Mutations in a nanobody against a Piscirickettsiaceae RNA-binding protein

The target is an RNA-binding protein from Piscirickettsiaceae, possibly a single domain of it: MALTIQQKKALRGLAHHLNPVIQIGAKGVTDALMDELNSTLDHHELIKIRINEGDREERKAIIEAVVNATGAELVQSIGKVFVLFRRNPEKKDSDFAQLR

The starting nanobody, numbered sequentially along its chain, is: DVQLVESGGGLVQAGGSLGLSCAASGTFSKVLEAGWYRQAPGKQREMVATSTIFGETDYADSAKGRFTISRDNAKNTVYLQMNSLKPEDTAVYYCNYKVLDKRGNIVDYWGQGTQVTVSS

Modelled complex:
Amino acid sequence: MALTIQQKKALRGLAHHLNPVIQIGAKGVTDALMDELNSTLDHHELIKIRINEGDREERKAIIEAVVNATGAELVQSIGKVFVLFRRNPEKKDSDFAQLR
Amino acid sequence: DVQLVESGGGLVQAGGSLGLSCAASGTFSKVLEAGWYRQAPGKQREMVATSTIFGETDYADSAKGRFTISRDNAKNTVYLQMNSLKPEDTAVYYCNYKVLDKRGNIVDYWGQGTQVTVSS
């Protein structure tokens, strides 16, 4: 389910205050990275990730791969950081319950 | 769809050298990682050497110092130079490409394998 333009704008505002909680290093997209991404998305739903390596085109490819593999929405991508959102419907105390 | 064409295998005496190549053709957005794996009779397939989209290389301990992975991104070809070959290097060698396809999914492709036989 896609976020509306207004929902993404609201999430970008919240993401401004986040620090990166996951870093993607020279090994690229690994099973360990995917496990960490999925677990962190389940717990926090809105997260910021930093890509430490690569040029602009390589980082774009990594972001696309991660977005599709996690099923998360890409909220924002600026420089070496990007923000993902994925609702966890089993999370009882979610701050994002109305976003689905 | 992606097709892999491997070449370079064969029979060589211990101490010799072989170069393997694997050319990828077809449609995909980006190569995320390419590598070489091998499987000897009665053993599981094991990593030999890999190279990531960022140029990070990794080698199995058994290959370090003797084998060199390289890539030609313009030709979508990955190479494995094998020097100082030993009988225990005898195996079927498989190339692997991990790609980002046109739909943005991560997909693994494998070659058919090429036999490397090192005689004592």

All structures and binding outcomes here are computed predictions, not assay results.

Trial 1 makes Ile53Leu in the binder's CDR2 and Leu100Gln in CDR3. Ile53 rests against target Glu58, and Leu100 lies on the target helix at Ala61, Glu64 and Ala65. The predicted verdict is strongly destabilizing for binding. The variant has no reliable docked position. A polar amide may suit the alanine surface poorly, but the mutations cannot be judged separately.

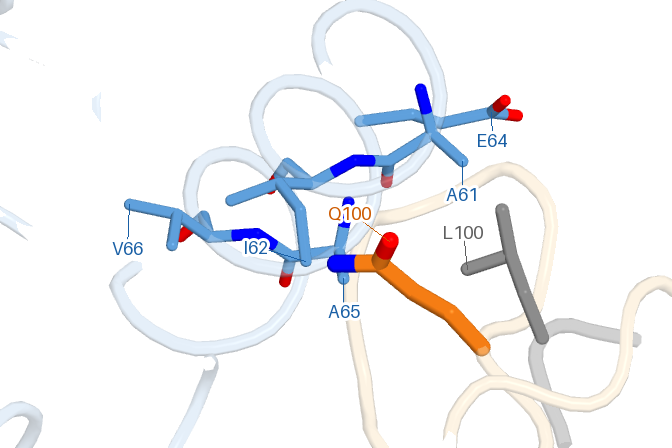
Leu100Gln, laid onto the baseline pose, near target Ala61, Glu64 and Ala65, with the old side chain gray, the new one orange and target residues blue. Only one of the repeated predictions is pictured each time, with dashes for its possible hydrogen bonds; some don't hold up in repeat predictions, and the text doesn't count them.

Trial 2 combines Leu32Arg in CDR1 with Glu56Gly in CDR2. Leu32 grazes target Ile62 and Ala65, while Glu56 contacts target Ala26. Introduced into this binder, the pair is a large predicted setback. No dependable complex emerges. Arginine would put a charge beside nonpolar residues, and glycine removes the side chain that meets Ala26; either could matter.

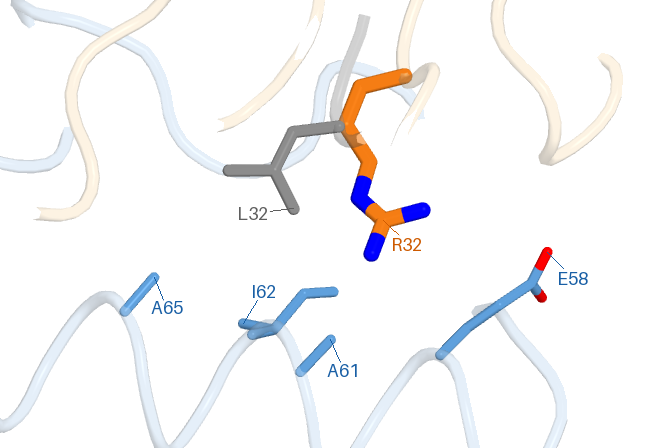
Leu32Arg near target Glu58, Ala61, Ile62 and Ala65.

Trial 3 makes Lys30Thr in CDR1 with Gly104Phe and Ile106Thr in CDR3. Lys30 forms a salt bridge with target Glu57 and touches Ala61, the Gly104 backbone hydrogen-bonds to target Asn68, and Ile106 sits on target Ala65. Evaluated together, they hurt predicted binding badly. The binder's placement becomes uncertain. A ring replacing glycine might crowd the helix, and threonine offers Ala65 less nonpolar surface.

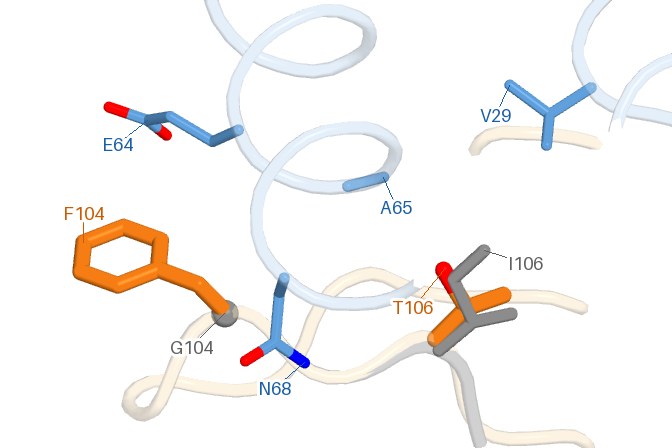
Gly104Phe and Ile106Thr near target Glu64, Ala65 and Asn68.

Trial 4 pairs Lys30Arg with Leu100Phe. Lys30 reaches target Glu57 and Ala61, and Leu100 covers target Ala61, Glu64 and Ala65. Under these mutations, modelled binding is much worse. No trustworthy pose remains, although one keeps its charge and the other stays hydrophobic. Shape may therefore matter at one or both sites.

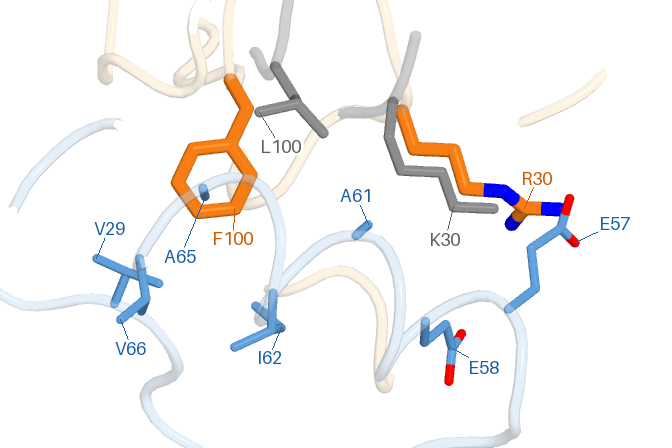
Leu100Phe and Lys30Arg, laid onto the baseline pose, near target Glu57, Ala61 and Ala65.

Trial 5 makes Lys98Glu and Ile106Leu in CDR3. Lys98 has no persistent partner, and Ile106 contacts target Ala65. Predicted binding deteriorates sharply versus the baseline. The variant does not dock convincingly. The old contacts explain little, though a new negative charge may be unwelcome near such an acidic site.

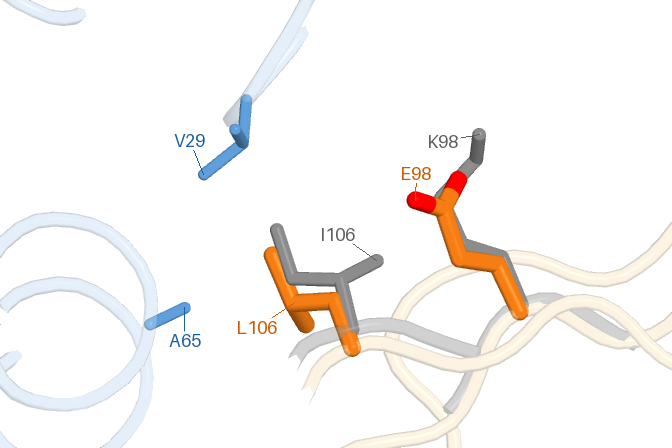
Ile106Leu and Lys98Glu, laid onto the baseline pose, near target Val29 and Ala65.

Trial 6 makes Thr52Gln and Glu56Ile in CDR2 with Asn105Ser in CDR3. Thr52 hydrogen-bonds to the backbone of target Ala26 and leans on Lys27, Glu56 also meets Ala26, and Asn105 skims target Asn68. The computed verdict is strongly destabilizing for binding. The pose is unresolved. Replacing both CDR2 residues may loosen the hold on the target's Ala26 loop.

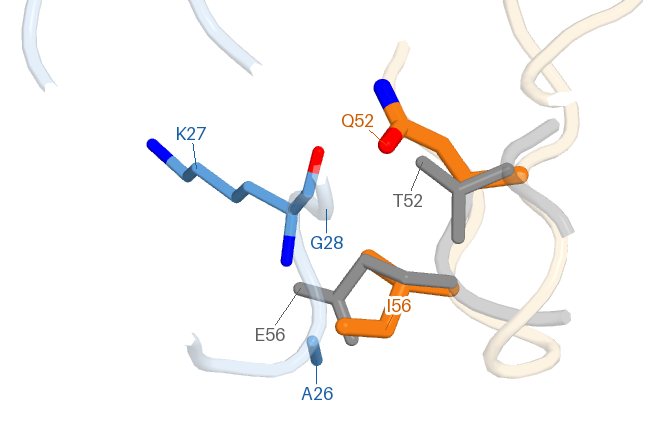
Thr52Gln and Glu56Ile, laid onto the baseline pose, near target Ala26, Lys27 and Gly28.

Trial 7 makes Thr52Tyr, Phe54Met and Asn105Gln. Thr52 engages target Ala26 and Lys27, CDR2's Phe54 nestles among target Ala26, Gly28, Glu53, Gly54 and Ile62, and Asn105 skims target Asn68. In this binder, the set is a predicted improvement and becomes the baseline. Tyr52 keeps the Lys27 contact without the hydrogen bond, Met54 loses Gly28 and Ile62, and Gln105 still only brushes Asn68. Elsewhere, binder Glu56 now touches target Lys27, and salt bridges join binder Asp58 to Lys27 and binder Lys98 to target Asp31. The gain may come from a shift that pairs these charges, though no single mutation can be credited.

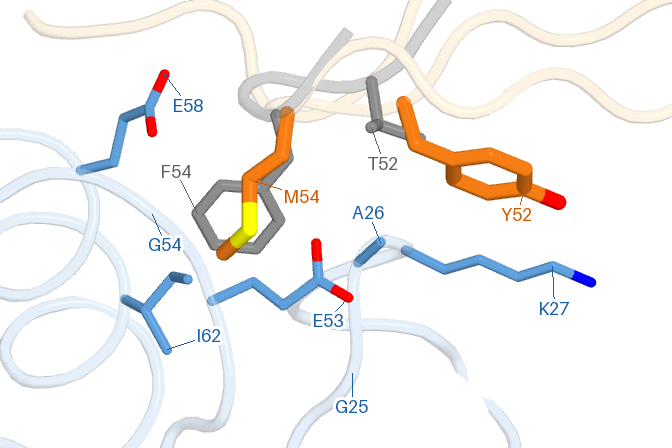
Phe54Met and Thr52Tyr near target Ala26, Lys27, Glu53, Gly54 and Ile62.

Trial 8 makes Met54Phe, a reversion, and Gln105Tyr. Met54 contacts target Ala26, Glu53 and Gly54, while Gln105 hardly reaches target Asn68. On evaluation, the pair helps predicted binding, and both carry forward. Phe54 extends to target Glu58 and Ile62, and Tyr105 lies against Asn68. Binder Tyr52 adds target Thr30, binder Lys30 leaves Ala61 and pairs with Glu58, and Leu100 loses Glu64. The rings plausibly cover more surface than the flexible chains they replace, but their shares are unknown.

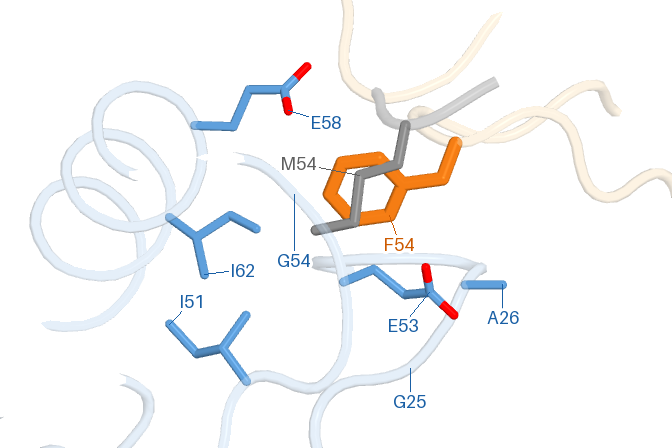
Met54Phe near target Ala26, Glu53, Gly54, Glu58 and Ile62.

Trial 9 makes Phe54Gln, Glu56Gln and Gly104Ser. Phe54 sits between the target's loops and helix, Glu56 lies against target Ala26 and Lys27, and the Gly104 backbone bonds to target Asn68. With these mutations, expected binding is far worse. The model finds no credible arrangement. Losing the ring near Ile62 or the negative charge near Lys27 could be responsible, and serine's own effect is unknown.

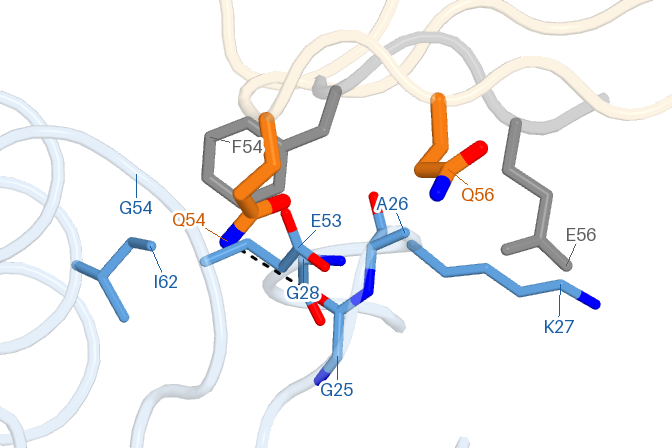
Phe54Gln and Glu56Gln near target Ala26, Lys27, Gly54 and Ile62.

Trial 10 makes Tyr52Arg, Leu100Phe and Tyr105Ser. Tyr52 covers target Lys27 and Thr30, Leu100 covers target Ala61 and Ala65, and Tyr105 meets target Asn68. Modelled binding falls well below the baseline. Docking is again indeterminate. Arginine could repel Lys27, and serine gives up the ring at Asn68. Leu100Phe appears in a second poor variant, but again with other mutations.

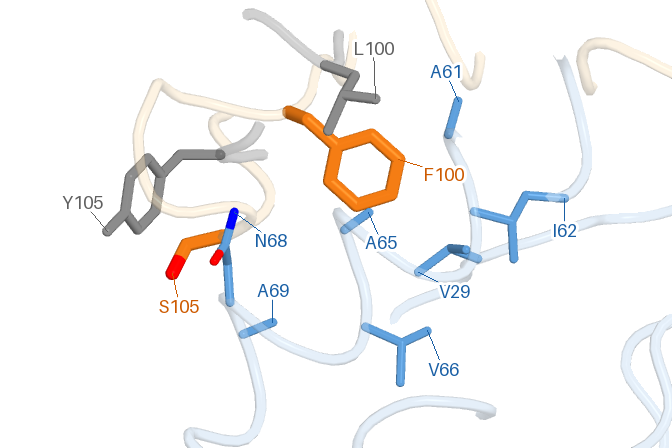
Leu100Phe and Tyr105Ser, laid onto the baseline pose, near target Ala61, Ala65 and Asn68.

Trial 11 makes Glu56Arg alone, at a residue touching target Ala26 and Lys27. The predicted verdict is destabilizing for binding. Arg56 keeps both contacts but brings its positive charge close to that of Lys27. Since the neighbors are unchanged, swapping attraction for repulsion is the likely cause.

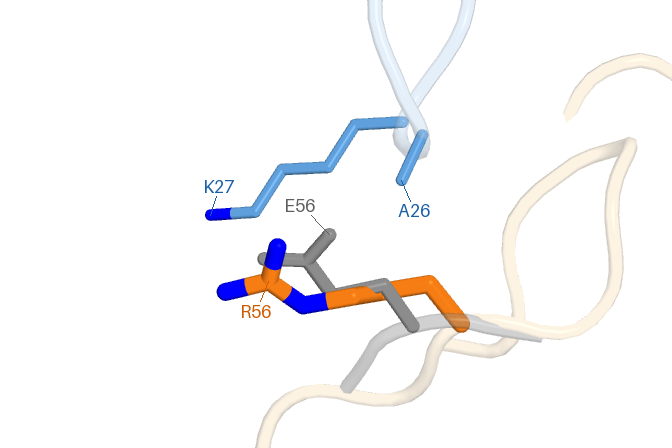
Glu56Arg beside target Ala26 and Lys27.

Trial 12 pairs Tyr52Gln with Phe54Leu. Tyr52 lies on target Lys27 and Thr30, and Phe54 spans target Ala26, Glu53, Gly54, Glu58 and Ile62. Introduced together, they are a major setback for predicted binding. The binder has no settled position. CDR2 loses both rings, and the smaller replacements may fit this surface less closely.

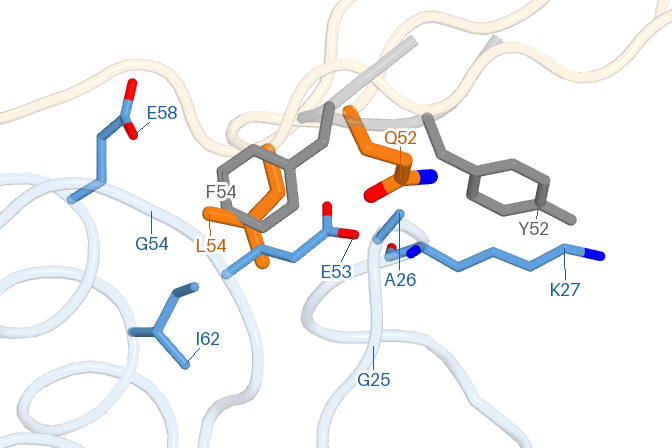
Phe54Leu and Tyr52Gln near target Ala26, Lys27, Glu58 and Ile62.

Trial 13 makes Tyr52Ser, Ile53Leu and Tyr105Arg. Tyr52 contacts target Lys27 and Thr30, Ile53 now only grazes target Ala26, Lys27 and Gly28, and Tyr105 rests on target Asn68. When evaluated, the set hurts computed binding severely. Ser52 keeps Lys27 and recovers the hydrogen bond to the Ala26 backbone, Leu53 reaches target Ile62, and Phe54 adds target Gly28. However, the Thr30 contact goes, Arg105 scarcely meets Asn68, binder Glu56 leaves Lys27, and binder Lys30 loses its salt bridge. The new contacts apparently do not make up for the losses.

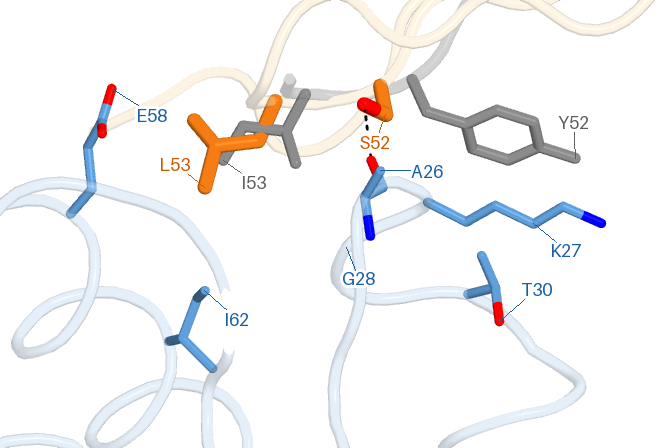
Tyr52Ser and Ile53Leu near target Ala26, Lys27, Thr30 and Ile62.

Trial 14 makes Ile53Leu and Asp58Asn in CDR2 with Gly104Asp. Ile53 brushes the target's Ala26 loop, Asp58 forms a salt bridge with target Lys27, and the Gly104 backbone bonds to target Asn68. Under these mutations, predicted binding is much worse. Leu53 again reaches Ile62 and Phe54 adds Gly28, while the backbones of both Asp104 and binder Arg103 bond to Asn68. But Asn58 has no lasting partner, and Asp104 presses against the like-charged target Glu64. The lost attraction and added repulsion probably outweigh the extra packing.

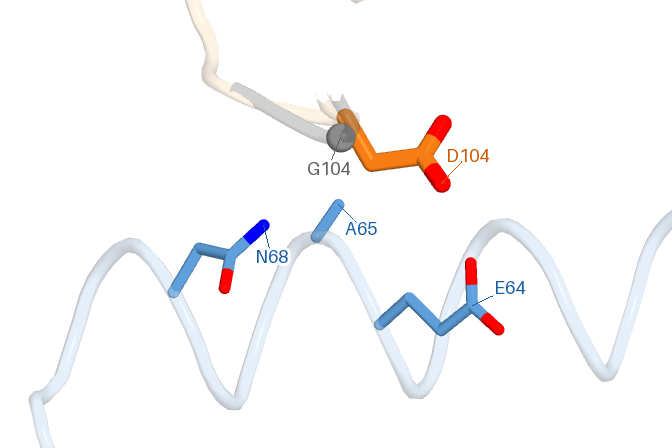
Gly104Asp near target Glu64, Ala65 and Asn68.

Trial 15 makes Lys30Asn alone, at the residue forming a salt bridge with target Glu58. Predicted binding holds about steady, and the baseline keeps lysine. Asn30 loses the bridge and only grazes target Ala61. This charge pair seems to contribute little, perhaps because water competes for both partners.

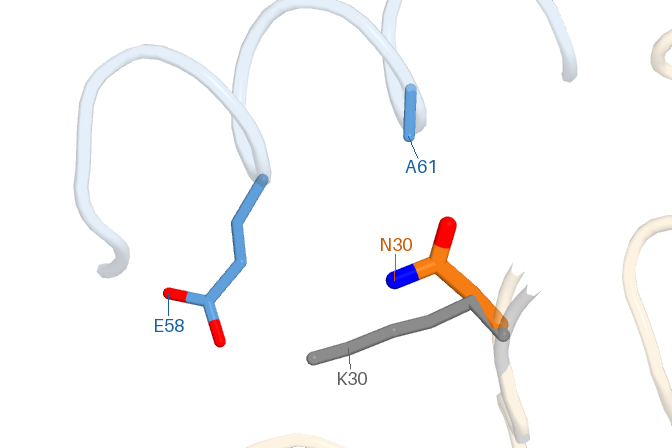
Lys30Asn near target Glu58 and Ala61.

Trial 16 makes Gly104Thr alone, at a residue whose only contact is its backbone hydrogen bond to target Asn68. The computed verdict is stabilizing for binding, and the variant becomes the baseline. Thr104 keeps that bond, adds one to target Glu64, and fits against Glu64 and Ala65. The backbone of binder Arg103 also bonds to Asn68, while Ile106 leaves Ala65. Threonine probably suits the spot by offering a hydroxyl to the acid and a methyl to the helix, without aspartate's charge or phenylalanine's bulk.

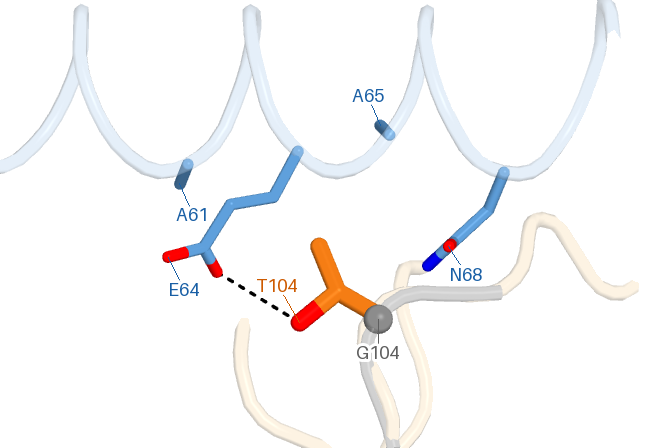
Gly104Thr near target Glu64, Ala65 and Asn68.

Trial 17 makes Leu32Gln, Tyr52Phe and Ile53Ser. Leu32 lightly touches target Val29, Tyr52 covers target Lys27 and Thr30, and Ile53 skims target Lys27 and Gly28. In this binder, the combination is a large predicted setback. No reliable pose results, and the old contacts do not explain why. Tyrosine's hydroxyl may matter, or the two hydrophobic residues may help shape the binder's loops.

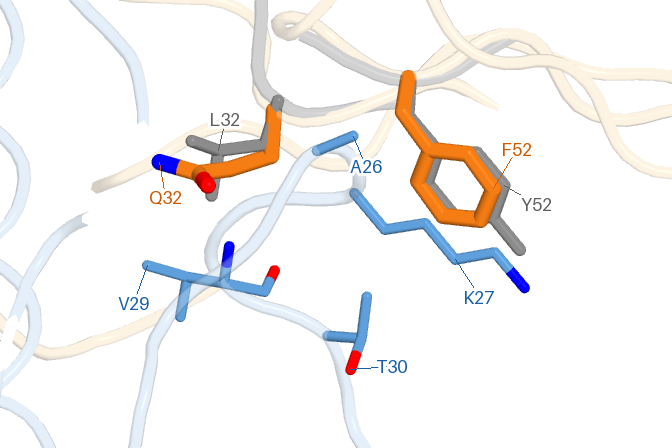
Tyr52Phe and Leu32Gln, laid onto the baseline pose, near target Lys27, Val29 and Thr30.

The best design is that of trial 16, which differs from the start by Thr52Tyr, Gly104Thr and Asn105Tyr. It has a confidently modelled interface and is predicted to bind far better than the start. Its sequence is: DVQLVESGGGLVQAGGSLGLSCAASGTFSKVLEAGWYRQAPGKQREMVATSYIFGETDYADSAKGRFTISRDNAKNTVYLQMNSLKPEDTAVYYCNYKVLDKRTYIVDYWGQGTQVTVSS

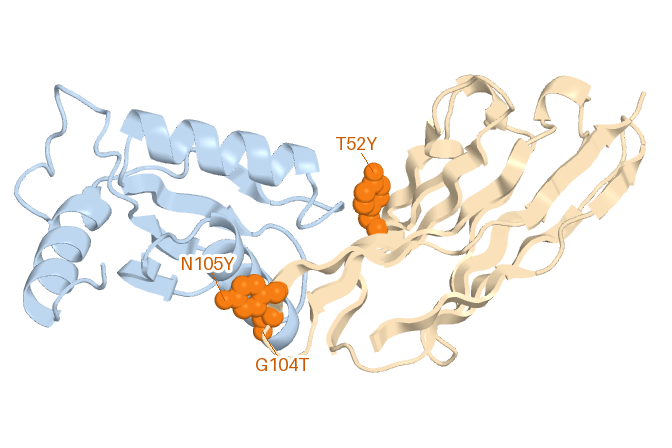
The final complex, with the target pale blue, the binder pale orange and the side chains that differ from the start as orange spheres.

At the target's loops, the predictions favor aromatic and acidic residues in CDR2: Tyr52 against target Lys27 and Thr30, Phe54 reaching from target Ala26 to Ile62, and Glu56 and Asp58 beside Lys27. In CDR3, they favor a positive Lys98 opposite target Asp31, nonpolar Leu100 on target Ala61 and Ala65, a small, neutral hydrogen-bond donor in Thr104 beside target Glu64, and the Tyr105 ring on target Asn68, which also bonds to the binder backbone at 103 and 104. Binder position 30 tolerates losing its charge.

The predictions argue against positive charge near target Lys27 and, less directly, negative charge near target Glu64. Replacing binder Leu32, Ile53 or Leu100, even conservatively, also looks risky, though these were only changed alongside other residues. The clearest evidence comes from the single mutations, which favor glutamate over arginine at 56 and threonine over glycine at 104.